# A minibinder for a DUF6922 protein, candidate by candidate

Our target was a DUF6922 domain-containing protein from the Patescibacteria group. Its binding site was a mostly helical surface, with a patch of leucine, isoleucine and aromatic side chains bordered by charged residues.

Here is the target sequence: MQQKKIPQKLQSVLWSSGVRKLNSERDKNYIIHQILSYGGLDEILWLFEKYGASQIIKTFTTTAFKDYRKARFYFVKNILLNLEDRDMSELLYVKNIPRDIRP

And here is the starting design, an 81-residue minibinder: MTEKEKILEEALKEFEKAIEEGGLTEEDEEIEALEKVLSDETIRIIEEAIKKGEQSGVNFLAINFYYYYKKLKERRERREQ

Computed backbone of the complex, before any changes:
Amino acid sequence: MQQKKIPQKLQSVLWSSGVRKLNSERDKNYIIHQILSYGGLDEILWLFEKYGASQIIKTFTTTAFKDYRKARFYFVKNILLNLEDRDMSELLYVKNIPRDIRP
Amino acid sequence: MTEKEKILEEALKEFEKAIEEGGLTEEDEEIEALEKVLSDETIRIIEEAIKKGEQSGVNFLAINFYYYYKKLKERRERREQ
């Protein structure tokens, strides 16, 4: 079975581990979230080609990852993935939410 | 990548840039930003892709942007009634 390598150009977005050490199936939740959180359009397009929309939506909705900026989470959820109607807790995804939001 | 796909990609990049720079915080601001990137030509290309069932690559993302835009406009119209 031929294992497709993760393009080296993604290293700037996948900074937690060297790209050659990543495995696209073992590390797919990290790769998906990291690119959704920080990737530009080119990286996002690669992501969709690699995993398909169904897997990306599955990972995004079922495996929370607390590393998103608020605006980016909104963009990914409501615009990129068309999940505006999906009930999802922002607190599980967005990093650096101010602690004193509650009145 | 086709010329139509290039047009869609450019529109998506411009909207991504608007989000990054502006931090669009209200739906009316989002509608205005989407209207700037979803020209009549861009919308025709998206609607053609929907009709043909083209859902890969940049077409998929552009179609989602378009559906989000339509949803926002419908929501605004309901609030104004």

The binder met the target mainly through helices 1 and 4, which lay against target residues L41, L45, F48, F75, I79 and L80. Around that hydrophobic patch, the target offered acidic D42, E84 and D85, and basic R72.

Every structure here was modeled, and every verdict on binding was a prediction drawn from those models rather than a measurement. Each candidate was made from the best design so far, which I'll call the incumbent, and then compared with it.

## 1. F15->K

We begin on binder helix 1, where F15 rested against target F75 and I79. On the matter of F15->K, predicted binding suffered badly, and the starting design remained the incumbent. The candidate had no reliable pose, so I can't give you new contacts. Most likely, a charged lysine was costly to bury against two hydrophobic side chains.

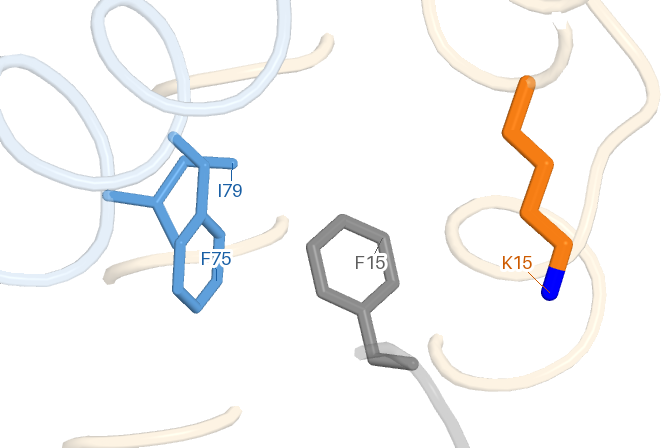
F15->K laid onto the incumbent's pose, with the old side chain in gray, the new one in orange, and target F75 and I79 in blue. Dashes in these pictures mark polar contacts in a single prediction; the text counts only contacts that most of the models share.

## 2. V58->L, K71->L and R75->H

These mutations all sat on binder helix 4. V58 grazed target L45, while K71 and R75 formed salt bridges with target D85 and E84, respectively. When the variant was weighed against the incumbent, its predicted binding was judged far worse, and it was dropped. No trustworthy pose emerged. Removing positive charge beside an acidic loop was a plausible cause, though we can't single out one mutation.

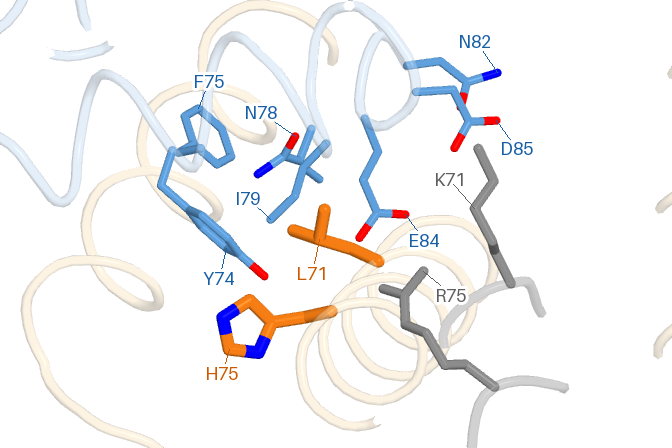
K71->L and R75->H laid onto the incumbent's pose, near target residues including N82, E84 and D85.

## 3. R75->Y

Let's talk about R75->Y, which replaced only the binder arginine paired with target E84. It hurt predicted binding, so the arginine stayed. The candidate couldn't be placed with confidence, but tyrosine carries no positive charge, and weaker attraction to the acidic loop may have been the cost.

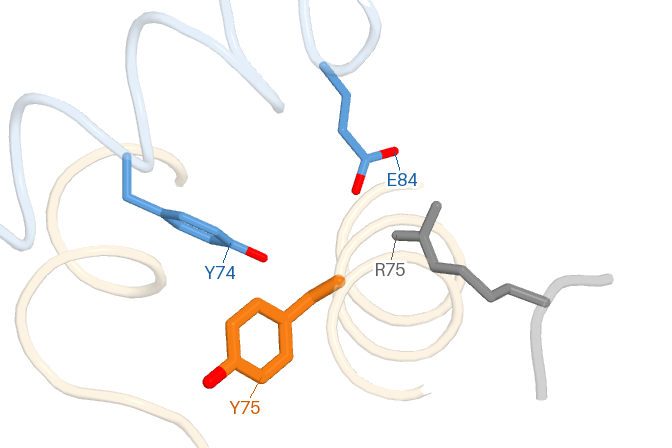
R75->Y overlaid on the incumbent's pose, with target Y74 and E84.

## 4. G57->I

G57, on binder helix 4, made only glancing contact with target L45. With G57->I in place, predicted binding stayed about level, and the incumbent stood. The isoleucine reached target L45, F48 and E49, and binder V58 settled against L45 too. So there was apparently room for a side chain here, but filling it brought no clear reward.

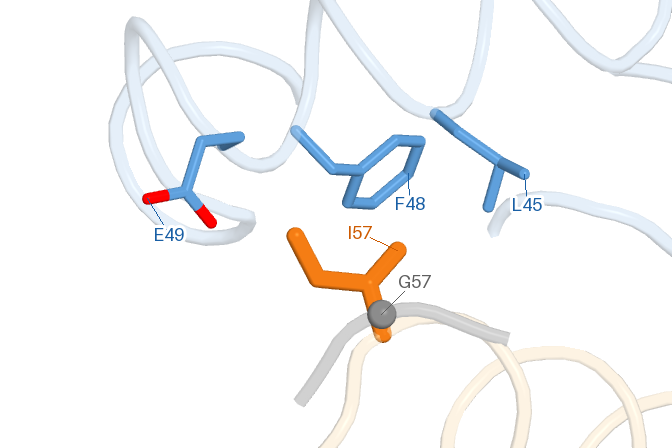
G57->I beside target L45, F48 and E49.

## 5. K13->E, E20->H and R75->E

Each of these binder residues held a salt bridge: K13 with target D42, E20 with target R72, and R75 with target E84. K13 also leaned on target L41. When the three mutations were introduced, the complex was predicted to be weaker, and none was kept. The pose was uncertain. Two new glutamates facing acidic partners suggested repulsion, although their effects couldn't be separated from that of the histidine.

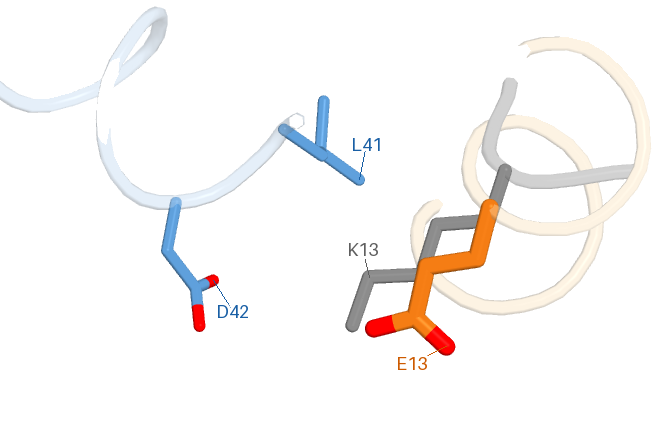
K13->E with target L41 and D42.

## 6. N64->D

N64, on binder helix 4, hydrogen-bonded to the backbone of target L80 and touched target N82. Against the incumbent, N64->D likely lost on binding, according to the prediction, and was set aside. There was no dependable pose to inspect. Still, asparagine can donate a hydrogen bond to a backbone carbonyl and charged aspartate cannot, which may explain why such a similar shape fell short.

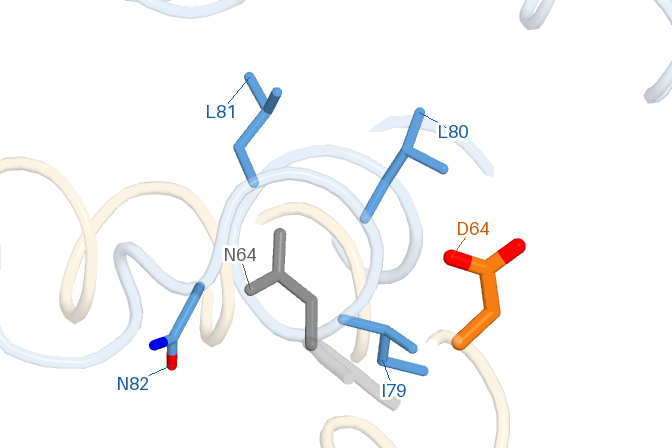
N64->D laid onto the incumbent's pose, beside target I79, L80, L81 and N82.

## 7. E9->K

Back on binder helix 1, E9 sat close to target D42, one negative charge beside another. As for E9->K, predicted binding improved, and this candidate became the incumbent. The lysine formed a salt bridge with D42 and lay against target L45, as did binder V58. The likely benefit was that one mutation both removed a repulsion and supplied an attraction.

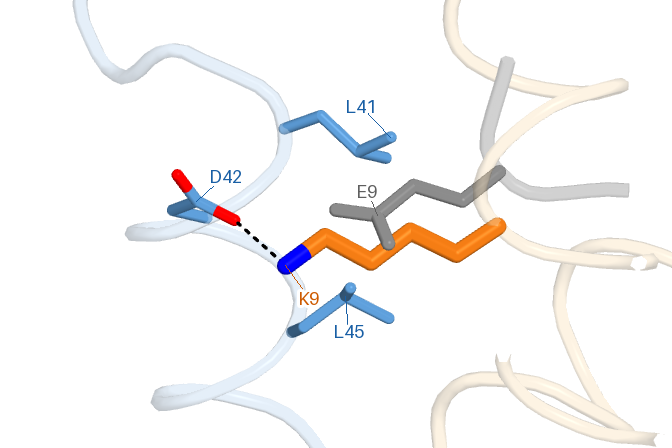
E9->K with target L41, D42 and L45.

## 8. E16->M

E16, also on binder helix 1, had paired with target R72 at the start, but in the incumbent it merely brushed target L41. The E16->M variant was compared with that incumbent. Its predicted binding was judged better, and it took over. Methionine nestled against target G40, L41 and F75, where a flexible, nonpolar chain presumably fitted better than a carboxylate.

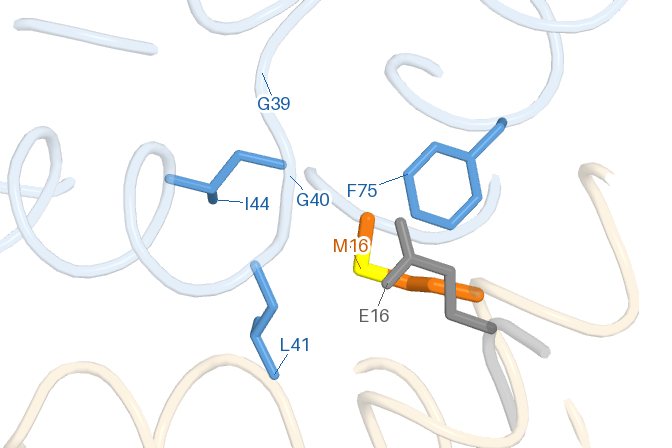
E16->M among target G39, G40, L41, I44 and F75.

## 9. F65->I, Y68->S and K71->Q

Let's turn to a trio on binder helix 4. F65 contacted target F75, I79 and L80. Y68 hydrogen-bonded to target Y74 and touched N78 and I79, while K71 now only skimmed target N82, E84 and D85. Together, the mutations hardly changed predicted binding, and they weren't kept.

I65 held on to target I79, S68 hydrogen-bonded to target N82 and the backbone of N78 and I79, and Q71 met target E84. Elsewhere, binder F15, I19 and T25 gained contacts, while K9 and V58 lost their packing on target L45 and R75 lost its salt bridge. Gains and losses may have cancelled.

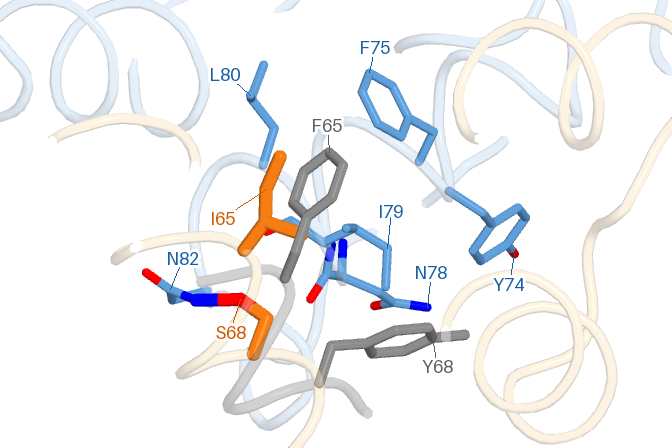
Y68->S and F65->I with target Y74, F75, N78, I79, L80 and N82.

## 10. E30->Y

E30, on binder helix 2, scarcely reached target Y74 in this incumbent. With E30->Y in place, computed binding held roughly steady, so the glutamate remained. The new ring lay against target Y74 and I79, while binder V58 slipped off target L45. The added surface seemed to bring no net benefit.

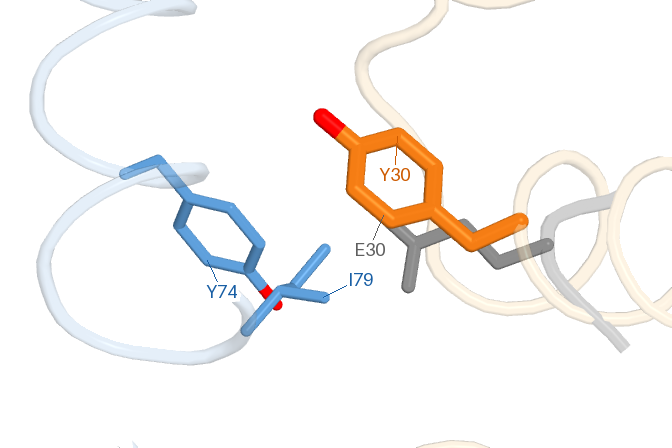
E30->Y beside target Y74 and I79.

## 11. K71->E

Binder K71 hovered at the edge of target N82, E84 and D85. When K71->E was introduced, the modeled complex was weaker, and the lysine stayed. The glutamate made no stable contact with the target, probably because the acidic loop repelled it. Remember that charges act over a distance, even when side chains hardly meet.

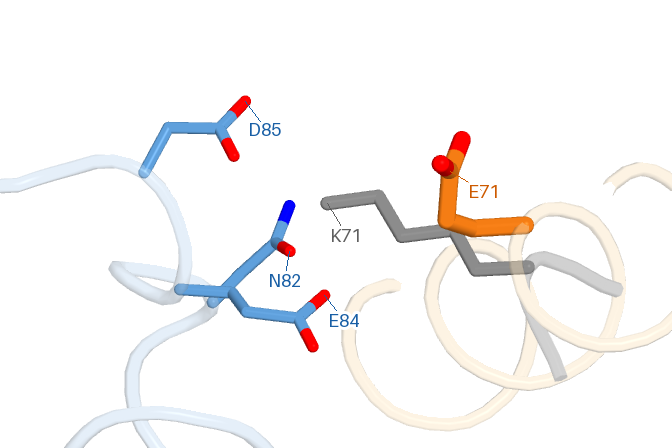
K71->E near target N82, E84 and D85.

## 12. F65->M

The ring of binder F65 sat against target F75, I79 and L80. Set against the incumbent, F65->M was a likely winner on predicted binding, and it was carried forward. Of those partners, methionine kept only I79, so the contacts don't explain the gain. Perhaps a flexible chain fitted more easily than a rigid ring.

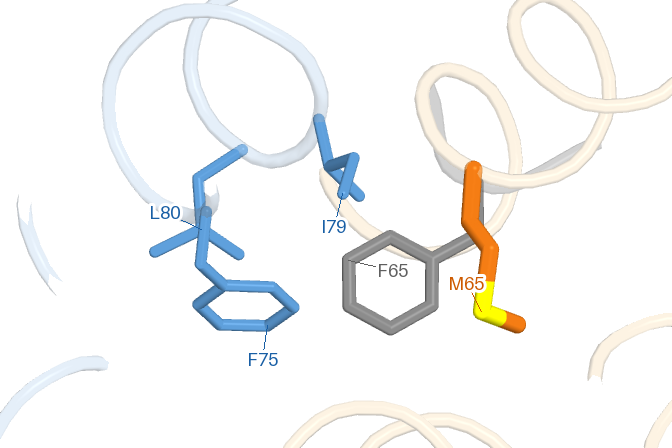
F65->M with target F75, I79 and L80.

## 13. E30->V

In the new incumbent, binder E30 both touched target Y74 and hydrogen-bonded to it. On the matter of E30->V, predicted binding was essentially unaffected, and the incumbent held. Valine kept the packing without the hydrogen bond, suggesting that the bond was dispensable. Binder K13, F15 and M16 gained contacts, while I19, V58 and N64 lost some.

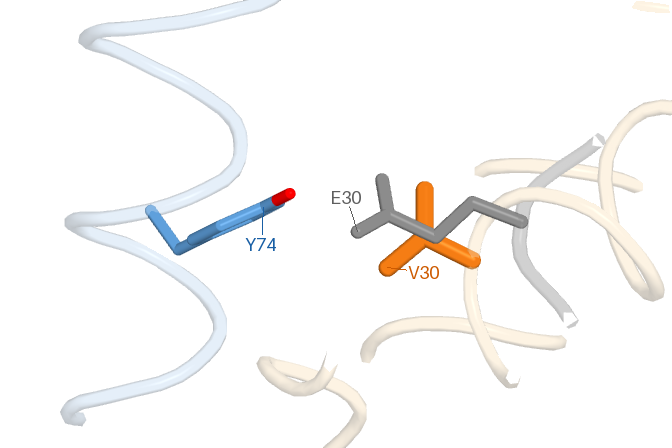
E30->V next to target Y74.

## 14. F15->L, E30->V and G57->P

This candidate spanned three binder helices. F15 touched target I79, E30 had its hydrogen bond to target Y74, and G57 grazed target L45 and F48. The variant was assessed against the incumbent, and its predicted binding came out better, so all three mutations were kept.

L15 contacted target F75 and I79, V30 rested on target Y74, and P57 met target F48 and E49. Binder K13, M16 and I19 also picked up target L41, I44 and A71, respectively. Since E30->V alone had tied, the gain probably involved the leucine, the proline or the combination, but neither was tested alone.

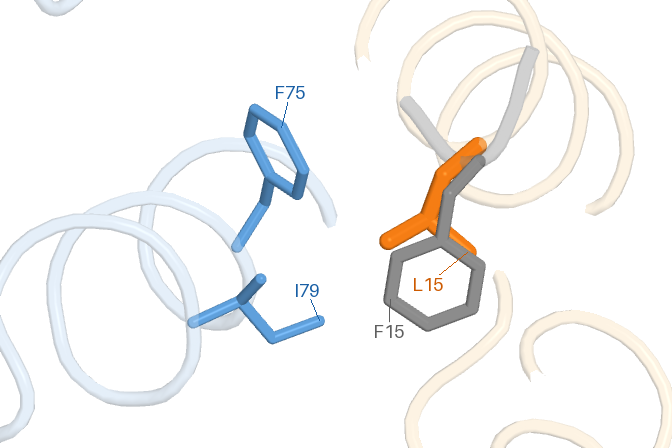
F15->L with target F75 and I79.

## 15. F60->W

Let's consider F60->W, on binder helix 4, where phenylalanine lay against target F48 and A53. It made no clear difference to predicted binding and wasn't adopted. Tryptophan touched the same residues, and binder K13 regained its salt bridge with target D42. The smaller ring apparently covered this spot well enough.

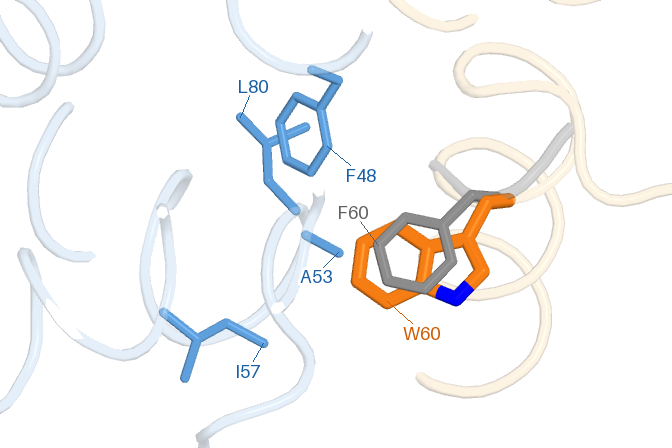
F60->W among target F48, A53, I57 and L80.

## 16. L15->I

Binder L15 sat on target F75 and I79. With L15->I in place, expected binding stayed about level, and leucine was retained. Isoleucine only brushed that pair, but binder K13 bridged to target D42, I19 reached target I79, and N64 packed against target L80. Those contacts may have made up for the looser fit.

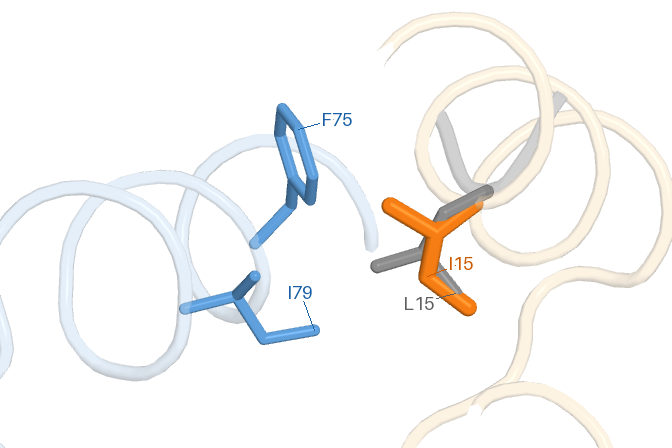
L15->I beside target F75 and I79.

## 17. Y68->F

Binder Y68 hydrogen-bonded to target Y74 and lay among Y74, N78, I79 and E84. When Y68->F removed its hydroxyl, the complex was predicted to be about as tight, and the incumbent stayed. Phenylalanine kept all the packing partners, so the hydrogen bond probably contributed little.

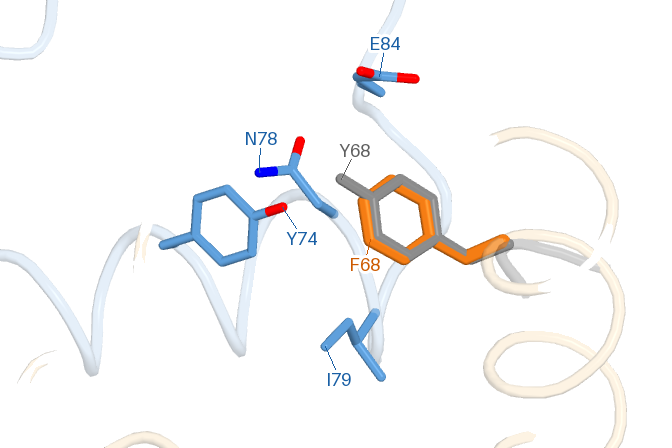
Y68->F with target Y74, N78, I79 and E84.

## 18. T25->L

T25, in a binder loop, rested against target K70 and Y74. Against the incumbent, T25->L likely tied on predicted binding, and threonine remained. Leucine met the same partners, while binder M16 lost target I44 and binder I19 lost target A71. A larger nonpolar side chain seemed to offer little here.

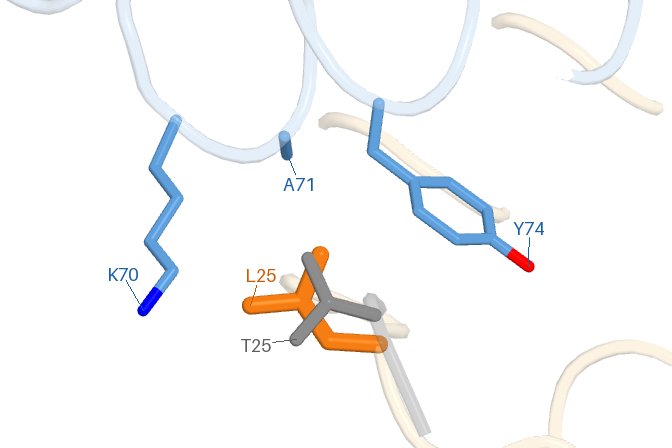
T25->L near target K70, A71 and Y74.

## What this target wanted

The best design overall was candidate 14, whose predicted binding ranked far above that of the start. It carried E9->K, F15->L, E16->M, E30->V, G57->P and F65->M, and its interface was modeled with confidence.

Here is its sequence: MTEKEKILKEALKELMKAIEEGGLTEEDEVIEALEKVLSDETIRIIEEAIKKGEQSPVNFLAINMYYYYKKLKERRERREQ

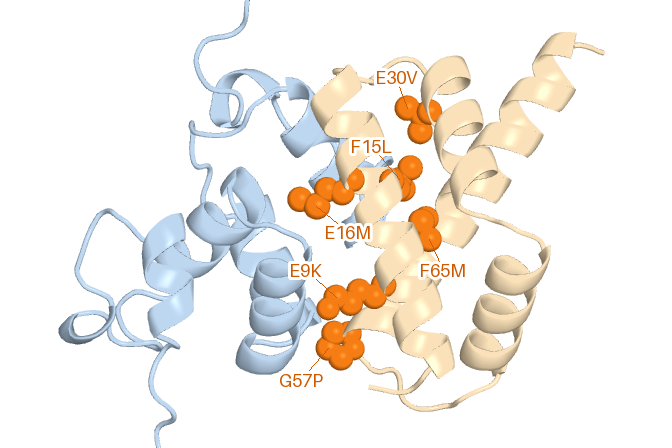
The whole final complex, with the target in pale blue, the binder in pale orange, and side chains that differ from the start as orange spheres.

So what did the predictions favor? In the middle of the site, they favored nonpolar side chains: methionine at binder position 16 against target L41 and F75, methionine at 65 against target I79, and leucine or isoleucine at 15. Binder L12, I19 and L61 also covered this patch, though they were never varied. Binder P57 and F60 lay on target F48, and either aromatic residue tried at 60 or 68 served about equally.

Around the edge, they favored complementary charge, with lysine at binder position 9 facing target D42, and binder K71 and R75 facing target E84 and D85. Binder E20 paired with target R72, though it was never changed alone. At binder position 64, they preferred asparagine, with its hydrogen bond to the backbone of target L80.

Extra bulk alone at binder positions 25, 30, 57 or 60 bought little. The choices to avoid, by these predictions, were lysine at 15, aspartate at 64, an acidic side chain at 9 or 71, and giving up the arginine at 75.